User: The target is EspC, an excreted virulence factor from an unclassified Nocardioides species, and the binder is a 76-residue minibinder. The structures and binding effects we discuss are all computed; none has been measured.
Target sequence: MVTVAAAAQALTADAERWTGVSEALGKAASAVGGLAVASGDFPSRGSVDTLYPSLMEKVTGLLVSGRNEAKEVSDELLDVKRVITSADENAKASIEQFWDYTF
Starting binder sequence: SDLEDKKLVVVIYQYLGDLPILVLIYEEGDDVYLQIITDPEEAKEIFEYYKENLDEYEDAVLLEEKDGKVRVYVPN

Predicted starting complex, target first:
């Protein structure tokens, strides 16, 4: 049996993991964006010099997109947490109000 | 290129036009290093390898470009 408190703890832990992924991708995007040096390991179907700027722009864009996707997962998990804890608090409040009037 | 001592942190399967390519990103301290694979069959084979074995790479994240969006894969 999973309690609301246990589910909320698991959602928080998962959200923190996805935030960590988002932060790592953001760090990688910044590091790659600062590179001015061509990579030396290219088996190339075309000239590395002409493809490298387009490739690096695409890499940076995908890292940023991945960062955003991971952040969205984290936010969605925290939204689920908020919903289940709010429902539990509403149920608790209704029970307390009931007891106040049974005397 | 001596990437054996560097930590793999990101694997990206992406497209330049219709051409699939694979980009491997490594860290060593504050530096990043890229390995780029432009052969489409090799790029696919290596990406599928990392996808199937991602749990062996605790700190690596995979990005797959699909249908104009990115999918994010993380180790368990």
């Amino acid at each position: 049996m999973v309690t609301v408190a246990a589910a909320a703890q698991a959602l928080t832990a998962d959200a923190e993991r996805w935030t960590g992924v988002s932060e790592a991708l953001g760090k990688a995007a910044s590091a790659v964006g600062g590179l001015a040096v061509a990579s030396g390991d290219f088996p190339s179907r075309g000239s590395v010099d002409t493809l490298y700027p387009s490739l690096m722009e695409k890499v940076t864009g995908l890292l940023v997109s991945g960062r955003n996707e991971a952040k969205e997962v984290s936010d969605e998990l925290l939204d689920v947490k908020r919903v289940i804890t709010s429902a539990d608090e509403n149920a608790k409040a209704s029970i307390e109000q009931f007891w106040d009037y049974t005397f | 290129s001596d990437l054996e001592d560097k930590k793999l942190v990101v694997v990206i399967y992406q497209y330049l036009g219709d051409l699939p390519i694979l980009v491997l990103i490594y860290e060593e301290g504050d530096d990043v290093y890229l390995q780029i694979i432009t052969d489409p069959e090799e790029a696919k084979e290596i990406f599928e390898y990392y996808k199937e074995n991602l749990d062996e790479y605790e700190d690596a994240v995979l990005l797959e470009e699909k249908d104009g969006k990115v999918r994010v894969y993380v180790p368990n």
Take the starting binder as the reference. How would L34F together with E65I change the binder's engagement with the target?

Reply: The pair is predicted to weaken engagement, so the reference stays as it was. L34, on strand 3, packs against target L35 and M56. E65, on strand 4, forms a salt bridge with target K58 and also touches target L62. The mutant has no reliably modelled placement, so its new contacts can't be read. One likely factor is that I65 has no charge to pair with K58, though the two edits aren't separated.

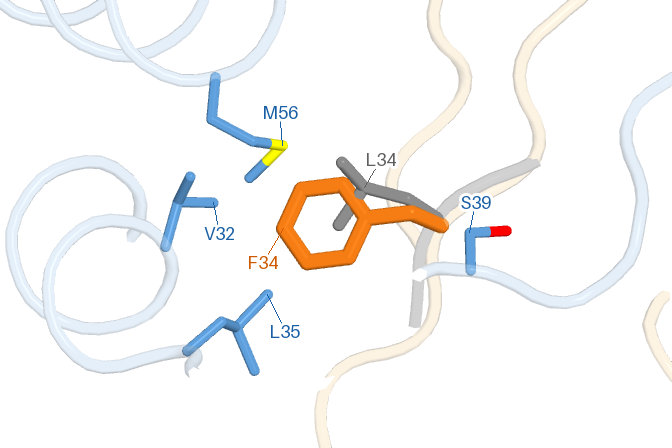
Close-up of L34F, with the old side chain gray, the new one orange and target residues V32, L35, S39 and M56 blue; the mutant is laid onto the earlier pose. In every panel, a dashed line is a polar contact in that particular model; some don't hold up in repeat predictions, and the text doesn't count them.

User: What consequence does the triple edit D2N, L3F and L22A have for the binding of the binder to the target?

Reply: Binding is predicted to become far stronger, and all three edits carry forward into a new reference. The contacts don't explain why. Positions 2 and 3 lie in a loop and 22 on strand 2, and none of them holds a steady contact with the target before or after. The one change at the interface is a loss: binder I21 no longer packs firmly on target L55.

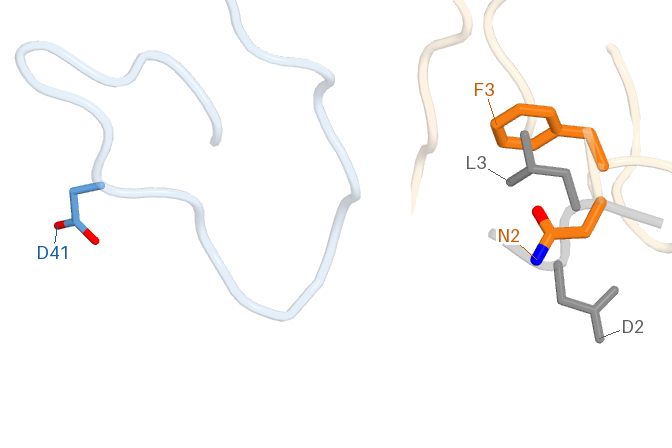
Close-up of D2N and L3F, with target residue D41 drawn.

User: Where does the mutant with D31S and E65P stand relative to the new reference in terms of binding the target?

Reply: Far behind it, by prediction, so the reference is kept. D31, on strand 3, has no steady target contact, and neither does S31. E65 loses both its salt bridge to target K58 and its packing on L62, and P65 makes no steady contact instead. The Y15 backbone hydrogen bond to K58 goes too. Binder I12 and L63 now reach target L62, and binder K69 pairs with target E69. Losing the charge at 65 probably matters, since proline can't replace that salt bridge.

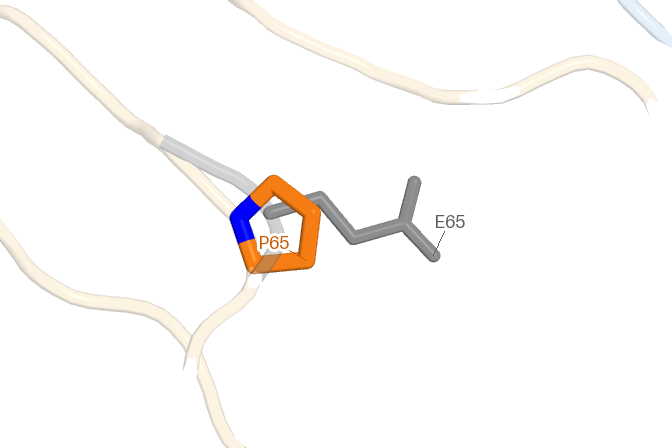
Close-up of E65P, with the old binder laid onto the new pose; no target residue is close enough to be drawn.

User: Could you advise me whether I36Y, L63F and P75E together weaken or strengthen the grip of this binder on the target?

Reply: They are expected to weaken it greatly, and the reference stands. On strand 3, I36 packs on target L55. On strand 4, L63 packs on target L25 and L63. In the loop near the binder's end, P75 makes a backbone hydrogen bond to target R17. The model gives no trustworthy pose for the mutant, so the fate of these contacts is unknown. The larger aromatic rings at 36 and 63 may not fit where the smaller side chains did.

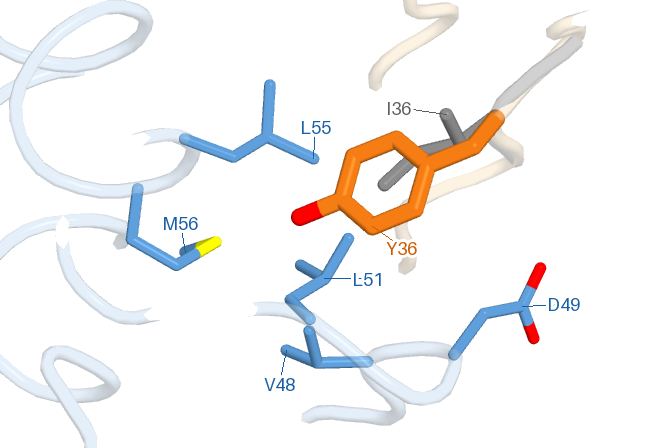
Close-up of I36Y laid onto the earlier pose, with target residues V48, D49, L51, L55 and M56 drawn.

User: Does combining V61M and V70K make the binder–target association less stable?

Reply: Yes, it is predicted to become much less stable, and neither edit is kept. V61, on strand 4, packs on target V21 and L25, while V70, on strand 5, packs on target S65 and G66. The new contacts can't be read with confidence. K70 puts a long, charged chain where a compact, nonpolar one sat, which may be part of the problem.

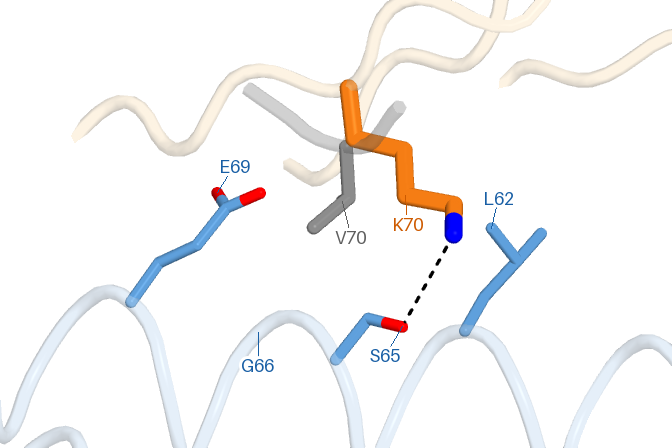
Close-up of V70K, with target residues L62, S65, G66 and E69 drawn.

User: Does the mutant with E27T, L34F and V72A retain less affinity for the target than the reference?

Reply: Yes, far less in the prediction, so the reference is unchanged. E27, on strand 2, forms a salt bridge with target K27. L34 now packs on target M56, and V72, on strand 5, packs on target W18 and G66. Where the new side chains settle is unclear. T27 is uncharged and can't form the salt bridge, a plausible contributor, but the trial doesn't isolate it.

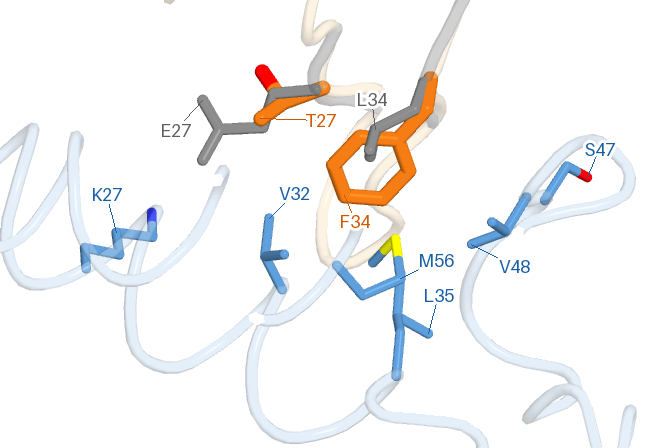
Close-up of E27T and L34F laid onto the earlier pose, with target residues K27, V32, L35, S47, V48 and M56 drawn.

User: How would V70M with P75K change the binder's engagement with the target?

Reply: It is predicted to weaken engagement severely, and the reference remains. V70 is the strand 5 residue against target S65 and G66, and P75 supplies the backbone hydrogen bond to target R17. The mutant's pose is too uncertain to show what replaces them. M70 is nonpolar like valine but longer, so size may be the difficulty there.

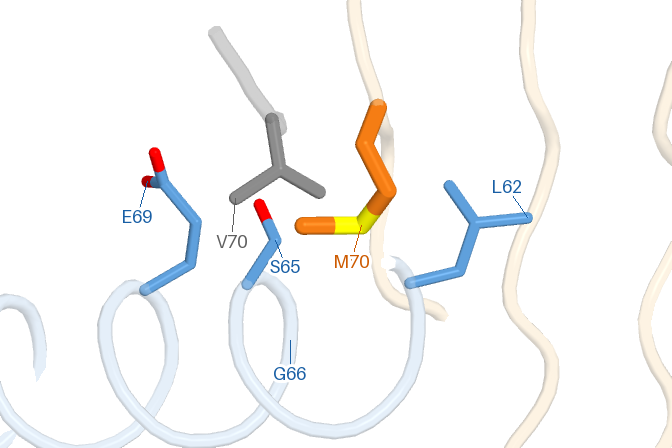
Close-up of V70M, with target residues L62, S65, G66 and E69 drawn.

User: What consequence do V10L, Q14Y and L34N have, together, for the binding of the binder to the target?

Reply: Binding is predicted to become far weaker, so none of them is adopted. On strand 1, L10 keeps target L63 but loses L25. Y14, where Q14 packed on target L62, now also packs on K58 and V59, and its side chain hydrogen-bonds to the backbone of L55. On strand 3, N34 gives up M56 for hydrogen bonds to the backbone of target A36 and A38. The binder shifts on the target, gaining a contact from T38 to P43 but losing those of I25 with L63, E27 with K27 and V32 with A31. Swapping nonpolar L34 for a polar residue may favor this shift.

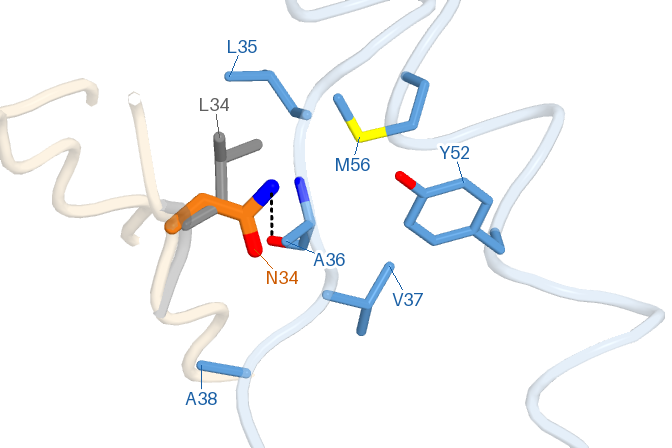
Close-up of L34N, with the old binder laid onto the new pose and target residues L35, A36, V37, A38, Y52 and M56 drawn.

User: Where does the mutant with Y33I and E58D stand relative to the reference?

Reply: Far behind, according to the prediction, and the reference holds. Y33 is on strand 3 and E58 in a loop; neither has a steady target contact, before or after. Binder L34 even gains target L35. The contacts offer no explanation for the drop.

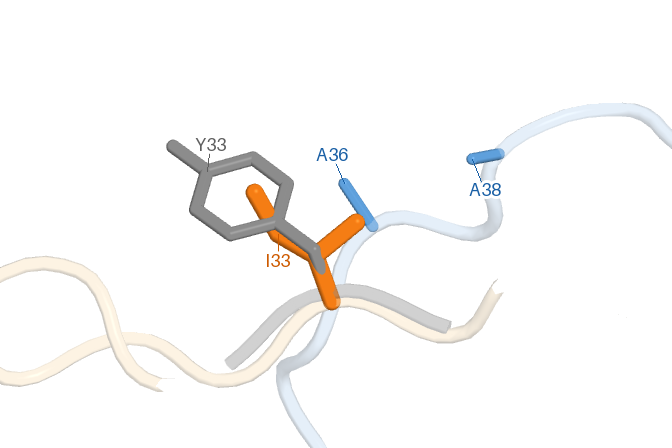
Close-up of Y33I, with the old binder laid onto the new pose and target residues A36 and A38 drawn.

User: Do Y15F, E27D and P75A weaken or strengthen the grip on the target?

Reply: They are predicted to weaken it greatly, leaving the reference in place. F15, on strand 1, keeps the backbone hydrogen bond to target K58, and A75 keeps the one to R17. I21 regains its packing on target L55. The visible loss is at 27, where D27 makes only slight contact with target K27. Aspartate carries the same charge as glutamate on a shorter side chain, so it may not reach as well.

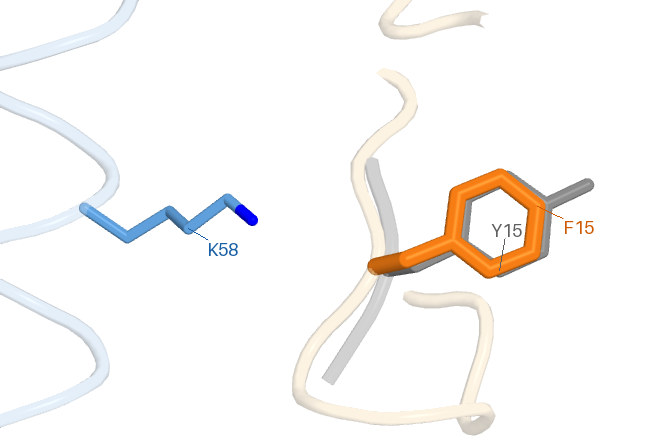
Close-up of Y15F, with target residue K58 drawn.

User: Does L34F, this time with E58D, make the association less stable?

Reply: Yes, much less stable by prediction, and the reference is retained. F34 packs on target V32, L35 and M56, where L34 touched only M56. Position 58 still has no steady contact. The added packing doesn't translate into better predicted binding, and the contacts don't show why.

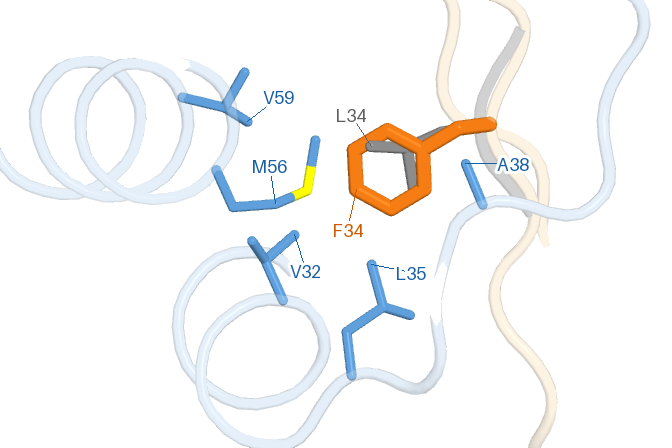
Close-up of L34F, with the old binder laid onto the new pose and target residues V32, L35, A38, M56 and V59 drawn.

User: Does the mutant with L16E, I21L and L63K retain less affinity than the reference?

Reply: Yes, far less is predicted, and the edits are dropped. L16, on strand 1, packs on target L55, I21 on strand 2 only grazes that residue, and L63 packs on target L25 and L63. No dependable new pose emerges. E16 and K63 would each set a charge against leucines, which is generally unfavorable.

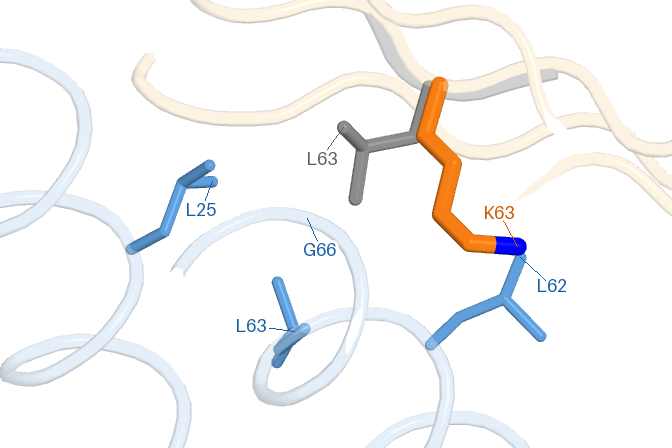
Close-up of L63K laid onto the earlier pose, with target residues L25, L62, L63 and G66 drawn.

User: How would Q14Y, I25W and V32F change engagement with the target?

Reply: They are predicted to weaken it, plainly but less drastically than the previous mutant, and the reference stays. Y14 keeps target L62 and adds L55 and K58. W25 leaves L63 for target A28, V32 and L35, while F32 keeps V32's contacts with target A31 and L35. I12 gains L62, but Y15 loses its backbone hydrogen bond to K58. Tryptophan is much bulkier than isoleucine, which may explain why 25 changes partners.

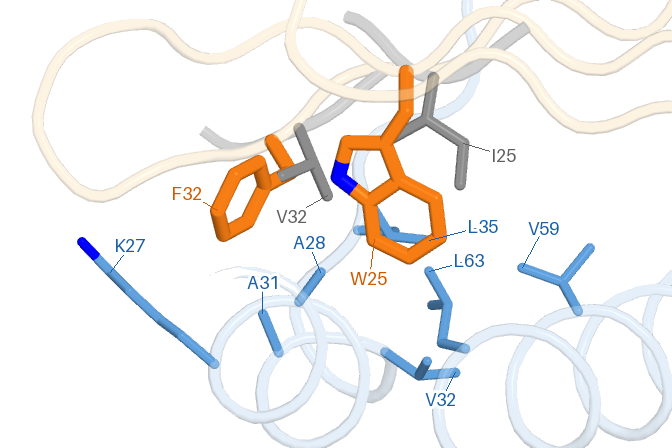
Close-up of I25W and V32F, with target residues K27, A28, A31, V32, L35, V59 and L63 drawn.

User: What consequence does D30E with I36L have for binding?

Reply: Essentially none is predicted; binding stays about the same, and the reference isn't replaced. Position 30, in a loop, has no steady target contact with either acid. L36 packs on target L55 just as I36 does, probably because the two side chains are alike in size and polarity.

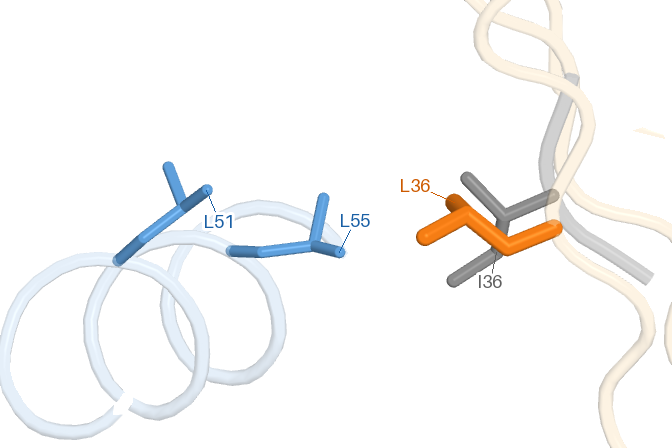
Close-up of I36L, with target residues L51 and L55 drawn.

User: Where does the mutant with D31T, V70D and P75K stand relative to the reference?

Reply: Far behind in predicted binding, so the reference persists. T31 has no steady contact, and K75 keeps the backbone hydrogen bond to target R17. D70 packs on target L62 and hydrogen-bonds to S65, but loses the packing on G66. The binder shifts, with I12 and L63 gaining target L62 and Q14 gaining K58. Putting a charge in place of nonpolar V70 may cost more than the new hydrogen bond returns.

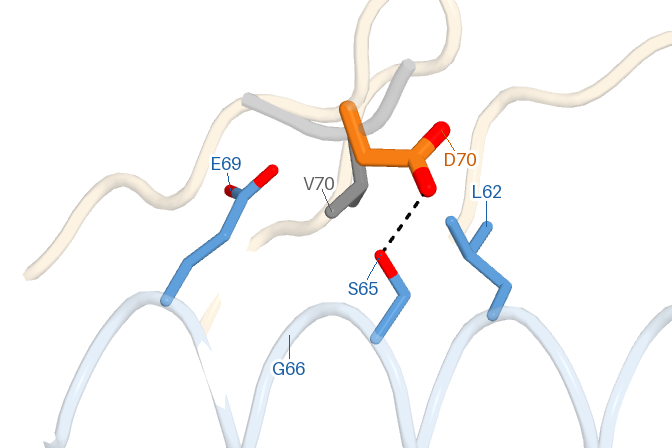
Close-up of V70D, with target residues L62, S65, G66 and E69 drawn.

User: Do E58L, V61M and P75Q weaken or strengthen the grip?

Reply: A much weaker grip is predicted, and the reference carries on. L58 finds no steady contact. M61 keeps target V21 and L25 and adds A24, and Q75 keeps the backbone hydrogen bond to R17. Q14 gains target K58 and L63 gains L62. Against that, E27 loses its salt bridge with target K27, which may help explain the decline.

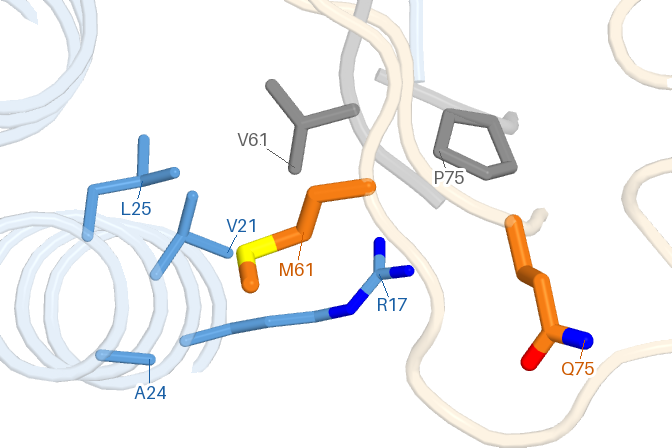
Close-up of V61M and P75Q, with target residues R17, V21, A24 and L25 drawn.

User: Does Q14F with L16F make the association less stable?

Reply: No, it is predicted to become more stable, a plain gain, and both edits join the reference. F14 packs on target L55, K58, V59 and L62, where Q14 had only L62. F16 packs on S54, L55 and K58, where L16 had only L55. I12 also gains L62, while the Y15 backbone hydrogen bond to K58 is lost. The large nonpolar rings probably cover this patch better, though the two edits aren't tested apart.

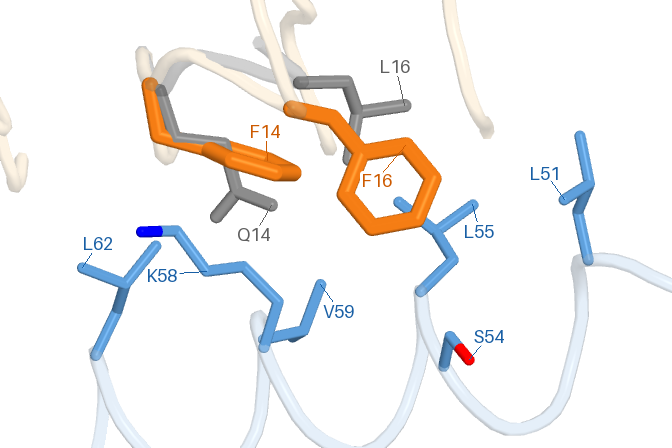
Close-up of Q14F and L16F, with target residues L51, S54, L55, K58, V59 and L62 drawn.

User: Which design is best overall, and what does this target want from a binder?

Reply: The best is this last one, which carries D2N, L3F, L22A, Q14F and L16F and is predicted to bind far better than the starting design.
Best binder sequence: SNFEDKKLVVVIYFYFGDLPIAVLIYEEGDDVYLQIITDPEEAKEIFEYYKENLDEYEDAVLLEEKDGKVRVYVPN

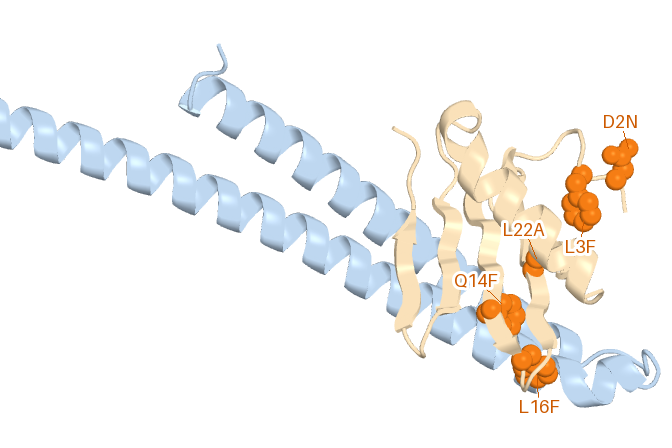
The whole complex, with the target pale blue, the binder pale orange and the side chains that differ from the start shown as orange spheres.

The predictions favor a nonpolar strand face against the target's helices. V10, I12, I25 and L63 gather around target L63, with V61 beside V21 and L25. At 14 and 16, phenylalanine suits the patch around L55 and K58. Q14Y appears only in weaker mutants, but always with other edits, so tyrosine isn't ruled out.

Two acids are worth keeping: E65 for target K58 and E27 for target K27. Every mutant that replaces either is predicted to be weaker, though never on its own evidence, since other edits came along.

Compact nonpolar residues look safest at 70 and 72, near target G66. Lysine, methionine and aspartate at 70 all sit in much weaker mutants. At 36, leucine does as well as isoleucine, while tyrosine appears in a failing set. At 34, leucine is the cautious choice, because phenylalanine falls short in three different combinations even when it packs more widely.

So avoid charges on the nonpolar face, and don't judge an edit by added contacts alone. The large gain from D2N, L3F and L22A arises away from the interface, and the contacts leave it unexplained.